# Helical minibinder variants against a Zoogloea DUF1845 protein

The starting design is a 63-residue minibinder that lays two helices across a helical surface of its target, a DUF1845 domain-containing protein from Zoogloea.

Target sequence: MDQHDGFARPEIRPPDRTLRGTCITRTVDLANPRLIGVWKWNFEEASCRLYAVCVYAPNVLRDAYPLEELQHLKDCVAQQAHKVEKMIDWTRAQLDAAGLNSGEPGRVEPLSADIRTPLASAYVDLFVRADLAIQLLDALWLQGELTDAGHAERTGAMRRAPLSVLGGIQRAHAQCRERIEALYRQRDAGPQ

Starting binder: SYSEEQLEQHRDMLEDLQDAYKEVFGQYEEAMKSDPKRAAYLKSQLGIINNWIMKTKRVIAEG

A model of the two together, with the target as the first chain:
């Protein structure tokens, strides 16, 4: 593994003590193994980056804060949530029209999230709803009402929704980091 | 080091990331025709996804 990312200054993440402050803890159950994997490897870092973007960076940058980047991130989250909710609605309608039940997941894994920003809560919801969408798609497919190709396409889209948001988080975080580093370089150049 | 379960999770994630790259690349090609601001945004996203793909591949290769 490559060592650190090569920056001369620390990451813009707030100190660990700050992240251990006031938060709301949620426990959610996920069934889909691929979503569970994405969560285990990415959620904590994503939540830390959301705090840096939504709380830390505005306080450091003030008028220099990139509001457009925050809005892009919010739009990304809303867009993916809408896509997932449309899939749930469509799939339930197909099950109802065919007189089929939604089935039950075989095994769930409880996962814990410390929520420090509203966007982190929305990201948790996205995982939960994408997981449900996949369960419903599986039920439709197992009962003969969805082709193998249709199932693969639709479940793939649901698995990609949290990854798309994770990419949006990384972009917003990188934009905030660049501006904070620029501010430090301006300060270090000294007075005229 | 990673367990076999952890490596399998990364292989699964790599597949989904590669599919995401293809999807965004298609959107980028379309935006290049008429929407330069959108194309620039999508090019930035492709770079982020590619870096993620490379990091994931390194984890898999290191076992």
């Amino acid at each position: 593994m490559d060592q650190h990312d090569g920056f001369a200054r620390p990451e813009i993440r707030p100190p660990d003590r700050t992240l251990r402050g006031t938060c709301i803890t949620r426990t959610v159950d996920l069934a889909n193994p691929r979503l569970i994997g994405v969560w285990k490897w990415n959620f904590e870092e994503a939540s830390c980056r959301l705090y840096a973007v939504c709380v830390y960076a505005p306080n450091v940058l003030r008028d220099a804060y990139p509001l457009e980047e925050l809005q892009h991130l919010k739009d990304c989250v809303a867009q993916q949530a809408h896509k997932v909710e449309k899939m749930i609605d469509w799939t339930r309608a197909q099950l109802d029209a065919a007189g089929l039940n939604s089935g039950e997941p075989g095994r769930v894994e409880p996962l814990s999230a410390d929520i420090r920003t509203p966007l982190a809560s929305a990201y948790v919801d996205l995982f939960v709803r994408a997981d449900l969408a996949i369960q419903l798609l599986d039920a439709l497919w197992l009962q003969g009402e969805l082709t193998d190709a249709g199932h693969a396409e639709r479940t793939g889209a649901m698995r990609r929704a949290p990854l798309s948001v994770l990419g949006g988080i990384q972009r917003a975080h990188a934009q905030c980091r660049e501006r904070i580093e620029a501010l430090y370089r301006q300060r270090d150049a000294g007075p005229q | 080091s990673y367990s076999e379960e952890q490596l399998e999770q990364h292989r699964d994630m790599l597949e989904d990331l590669q599919d995401a790259y293809k999807e965004v690349f298609g959107q980028y090609e379309e935006a290049m025709k008429s929407d330069p601001k959108r194309a620039a945004y999508l090019k930035s996203q492709l770079g982020i996804i590619n870096n993620w793909i490379m990091k994931t591949k390194r984890v898999i290769a290191e076992g």

On the binder's first helix, Glu15, Asp16 and Glu23 form salt bridges with a basic patch made by target Arg34, Arg159 and Arg160. Binder Tyr2, Gln6, Gln9 and His10 gather around target Trp41. The second helix sets Tyr41, Ser44, Ile48 and Trp52 against the target stretch from Leu166 to Arg171.

All structures and binding outcomes here are computer predictions, not measurements. Each mutant is built on the baseline, the best design so far, and compared with it.

## Y2H/D12R

Y2H/D12R has far lower predicted affinity. In the baseline, binder Tyr2 rests on target Trp41, and binder Asp12 meets target Arg34 through packing and a backbone hydrogen bond. The mutant cannot be placed reliably. Repulsion between arginines is plausible, but the two changes are not separated.

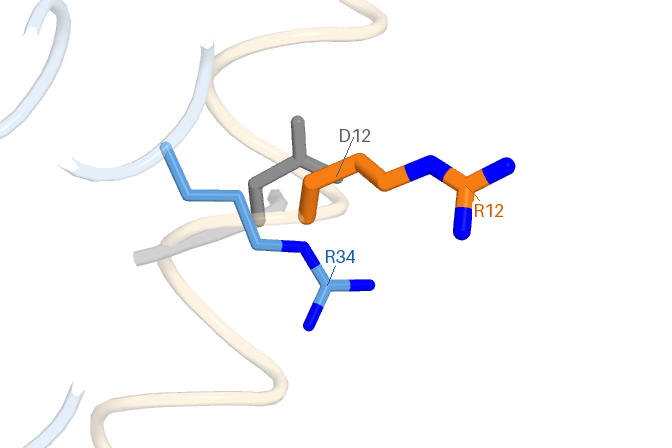
D12R beside target Arg34, with the old side chain gray, the new one orange and the target blue. These views use one predicted model apiece and draw its polar contacts as dashes; the discussion ignores those that don't recur across predictions.

## Q45F

Predicted affinity falls steeply with Q45F. Binder Gln45 only grazes target Gly167, Gly168 and Arg171, and the mutant has no dependable binding mode. Glycines leave the target's backbone exposed to close approach, and a rigid ring may not fit the gap.

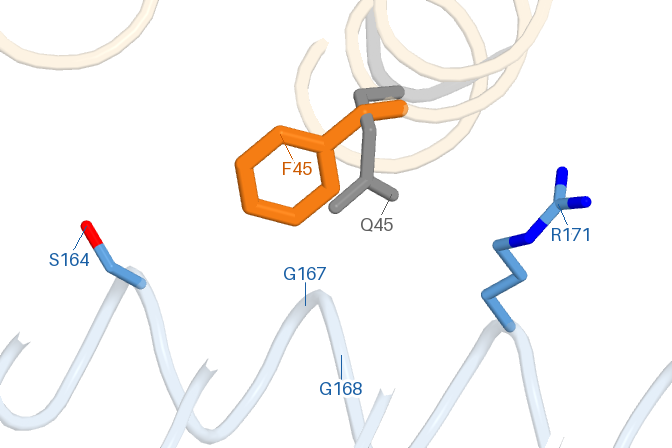
Q45F near target Ser164, Gly167, Gly168 and Arg171.

## V59K

V59K raises predicted affinity and becomes the baseline. Neither side chain at this second-helix position keeps contact with the target, so local contacts do not explain the gain. Elsewhere, binder Met13 and Leu17 replace Tyr2 and Gln6 against target Trp41, and binder Gln45 gains a hydrogen bond to the backbone of target Gly167.

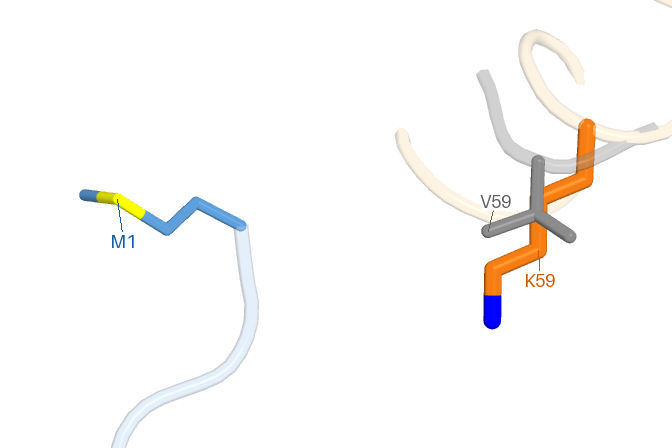
V59K shown with target Met1.

## Y41W/I48Q

With Y41W/I48Q, predicted affinity is much lower. The binder's new tryptophan keeps the tyrosine's contacts with target His72 and Arg171 and also reaches Glu68 and Glu69. Binder Gln48, like the isoleucine, lies against target Gln170 and Arg171. However, the binder shifts and loses the contacts gained with V59K. Either the larger ring or the more polar side chain could be responsible.

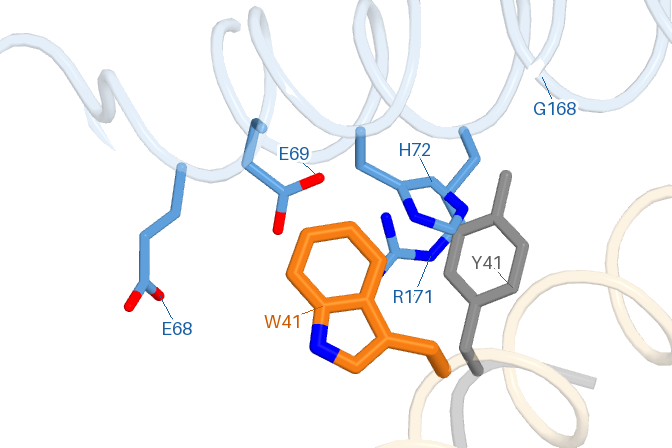
Y41W among target Glu68, Glu69, His72 and Arg171.

## D16E/E23W

D16E/E23W sharply lowers predicted affinity. In the baseline, binder Asp16 pairs with target Arg34 and Arg159, and binder Glu23 with target Lys83 and Arg160. No trustworthy arrangement emerges for the mutant. One change lengthens an acid and the other removes one, so both could disturb the charge pairing.

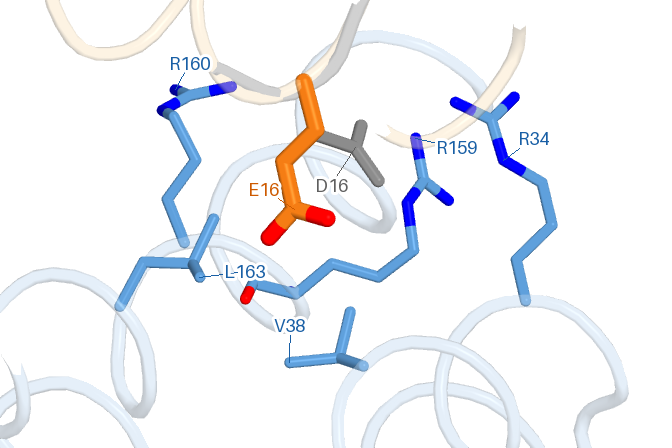
D16E overlaid on the baseline pose, near target Arg34, Arg159 and Arg160.

## E23Q/K37N

Predicted affinity is far lower for E23Q/K37N, whose position on the target is uncertain. Glutamine keeps the size of binder Glu23 but lacks the charge that pairs with target Lys83 and Arg160. Binder Lys37 has no lasting target contact, which makes the lost acid the likelier cause, though it is not tested alone.

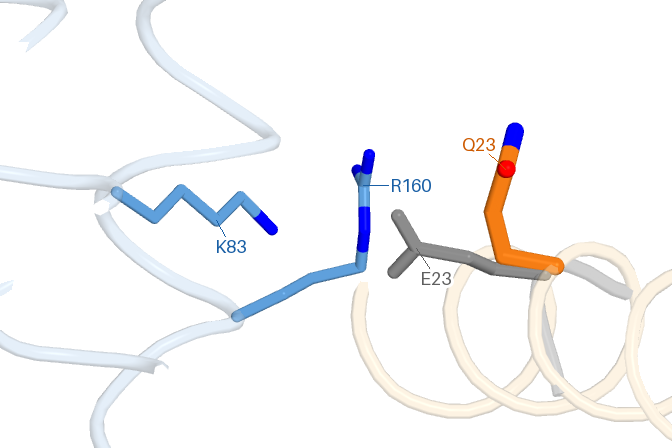
E23Q overlaid on the baseline pose, beside target Lys83 and Arg160.

## Q45M

Q45M leaves predicted affinity about the same and is not kept. Binder Met45 gives up the glutamine's hydrogen bond to the target backbone and lies across target Gly167 and Gly168. Packing by this flexible, nonpolar chain may offset the lost bond.

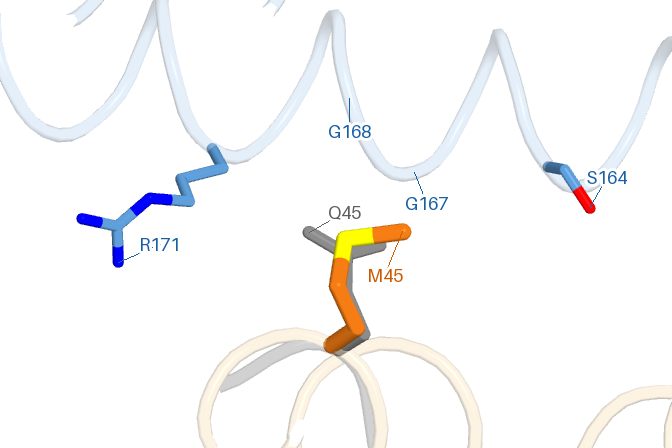
Q45M facing target Ser164, Gly167, Gly168 and Arg171.

## E23D/Q45R

For E23D/Q45R, predicted affinity is essentially unchanged, and the baseline stands. The shorter binder Asp23 keeps the salt bridge to target Arg160 but loses Lys83. Binder Arg45 covers target Gly167 and Gly168, hydrogen-bonding to Ser164 instead of Gly167. Both changes may be tolerated, or their effects may cancel.

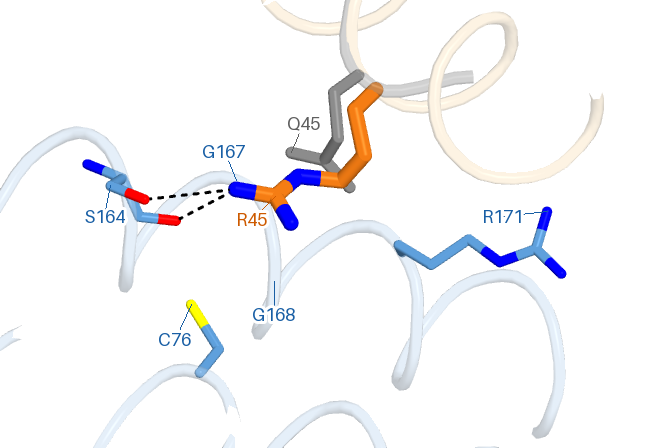
Q45R with target Cys76, Ser164, Gly167, Gly168 and Arg171.

## D16Y

D16Y brings a large drop in predicted affinity. It replaces the binder carboxylate that bridges target Arg34 and Arg159 with a bulky, neutral ring, and no convincing complex results. This site appears to need negative charge, small size or both.

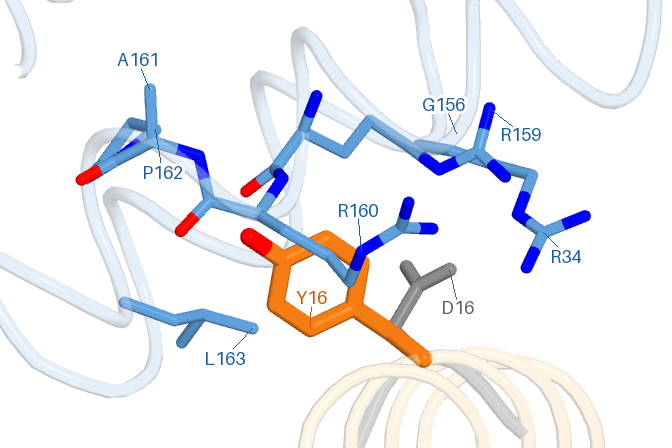
D16Y overlaid on the baseline pose, among target Arg34, Arg159, Arg160 and Leu163.

## W52F

Predicted affinity is much lower with W52F. Binder Trp52 touches target Trp41, Leu166, Gly167 and Gln170, and hydrogen-bonds to Gln170. Phenylalanine keeps most of that packing, apart from Gly167, but has no ring NH to donate a hydrogen bond. That loss may matter, although binder Gln45 also loses its bond to the target backbone and binder Leu17 leaves target Trp41.

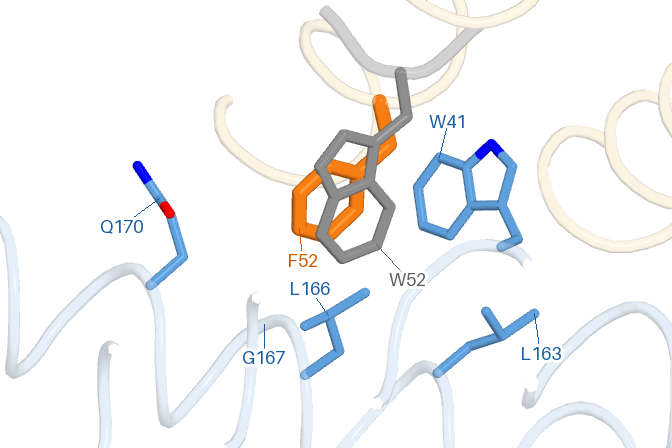
W52F against target Trp41, Leu166, Gly167 and Gln170.

## Q45M/W52N

Q45M/W52N has higher predicted affinity, and both changes join V59K in the baseline. Binder Met45 spans target Gly167, Gly168 and Arg171. Binder Asn52 gives up the tryptophan's packing yet still hydrogen-bonds to target Gln170, while binder Tyr2 and Gln6 return to target Trp41.

Because Q45M alone is neutral, W52N makes the difference, at least alongside methionine. Read with W52F, this suggests that polar pairing matters more than aromatic bulk at position 52.

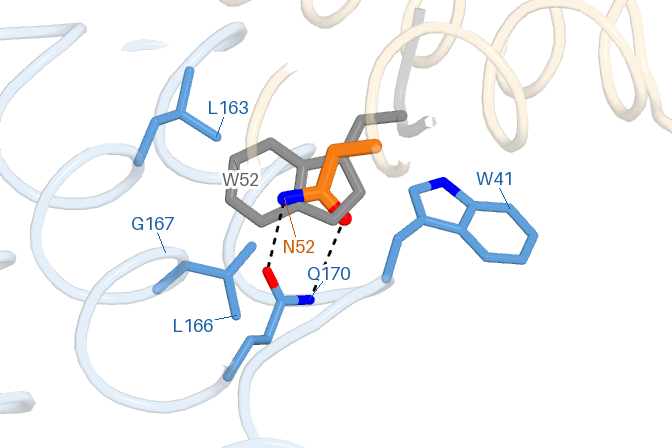
W52N against target Trp41, Leu166, Gly167 and Gln170.

## D19Y/N52L

D19Y/N52L lowers predicted affinity. Binder Tyr19 leans on target Arg160, which the aspartate hardly reaches. Binder Leu52 contacts target Leu166 and Gln170 but cannot make the asparagine's hydrogen bond. This fits a preference for a polar group at 52, although the tyrosine may contribute, and binder Glu23 also loses its salt bridge to target Lys83.

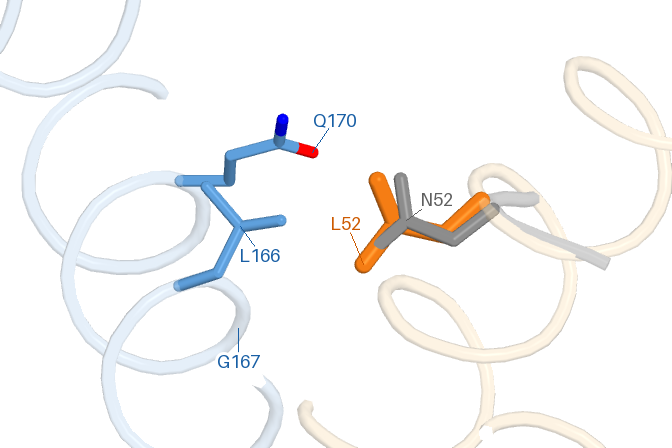
N52L beside target Leu166, Gly167 and Gln170.

## I53M

Predicted affinity holds level with I53M, which is not carried forward. Neither side chain at this second-helix position steadily engages the target. Elsewhere, binder Asp12 trades its backbone hydrogen bond with target Arg34 for a salt bridge.

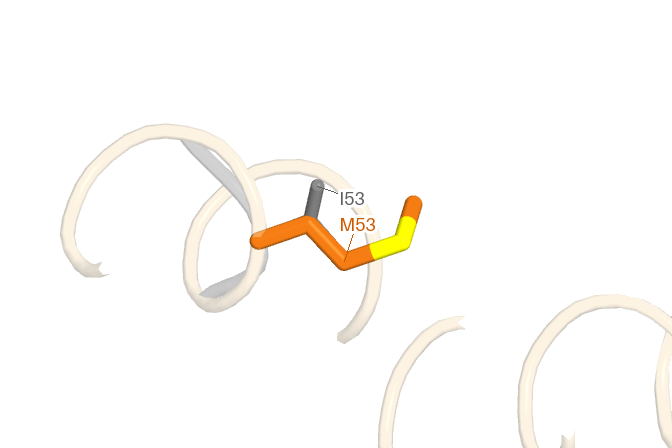
I53M, with no target residue near enough to draw.

## E15I

E15I makes little difference to predicted affinity, so the baseline stays. Binder Glu15 forms a salt bridge with target Arg34, which isoleucine merely brushes. The bridge seems dispensable, perhaps because binder Asp12 and Asp16 already engage that arginine.

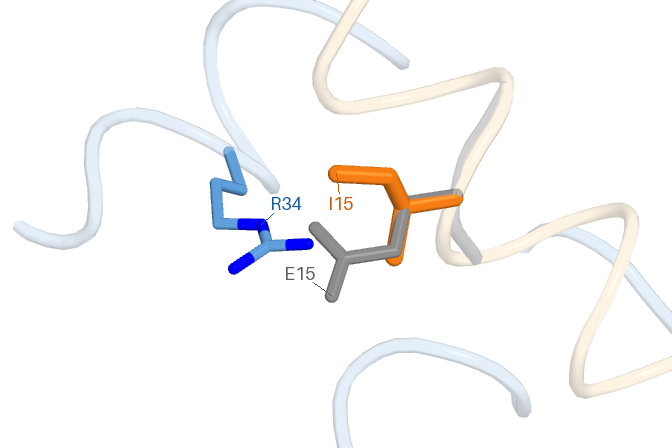
E15I next to target Arg34.

## L17K/E23L

With L17K/E23L, predicted affinity is far lower and the binder's placement is unresolved. Lysine introduces charge where binder Leu17 meets the nonpolar target Leu163, while leucine removes the acid paired with target Lys83 and Arg160. Either mismatch could account for the loss.

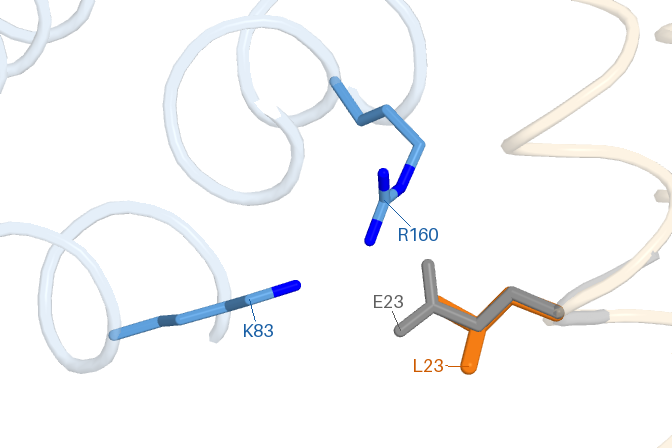
E23L overlaid on the baseline pose, beside target Lys83 and Arg160.

## Y2N/M45S

Predicted affinity is lower for Y2N/M45S. Binder Asn2 loses the tyrosine's contact with target Trp41, and binder Ser45 loses the methionine's contacts with target Gly167, Gly168 and Arg171. Binder Ile48 also parts from target Gln170. Both replacements are probably too short, but their shares of the loss are unknown.

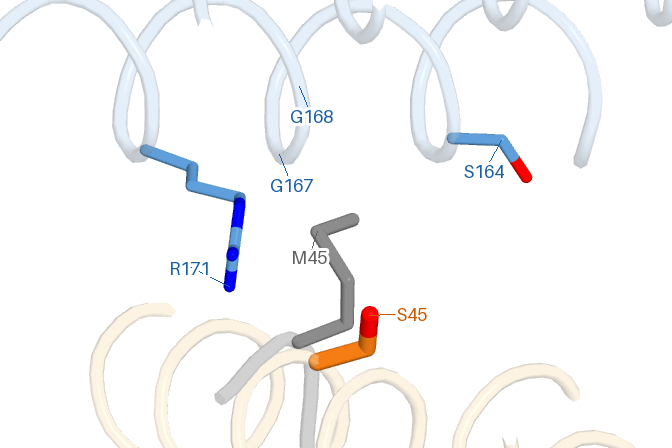
M45S facing target Ser164, Gly167, Gly168 and Arg171.

## Q45M/W52N/V59K and the target's preferences

The best design of the series carries Q45M/W52N/V59K. Its predicted affinity is far higher than the starting design's, and its interface is modelled with confidence.

Final binder: SYSEEQLEQHRDMLEDLQDAYKEVFGQYEEAMKSDPKRAAYLKSMLGIINNNIMKTKRKIAEG

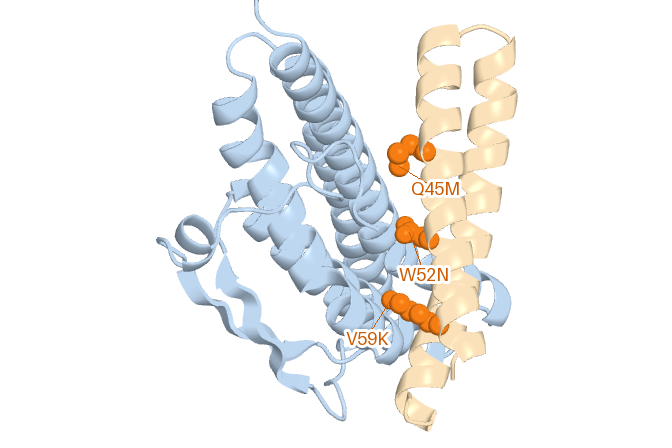
The final complex, with the target pale blue, the binder pale orange and the Q45M/W52N/V59K side chains as orange spheres.

On the binder's first helix, the predictions favor aspartate at 16 against target Arg34 and Arg159, and an acid at 23 against target Arg160. Every mutant that replaces Asp16 or neutralizes position 23 fares far worse, although most carry a second change. The acid at 15 is optional. The best design also keeps nonpolar Met13 and Leu17 on target Leu163, and Tyr2 on target Trp41.

On the second helix, they favor a long, flexible side chain at 45 over the target's glycines, and a hydrogen-bonding partner for target Gln170 at 52, with methionine and asparagine the best pair tried. Binder Tyr41, Ser44 and Ile48 remain around target Arg171, and lysine at 59 helps without a steady contact.

The predictions argue against phenylalanine at binder position 45 or 52 and tyrosine at 16. Less certainly, since the evidence comes from paired changes, they also discourage positive charge at 12 or 17.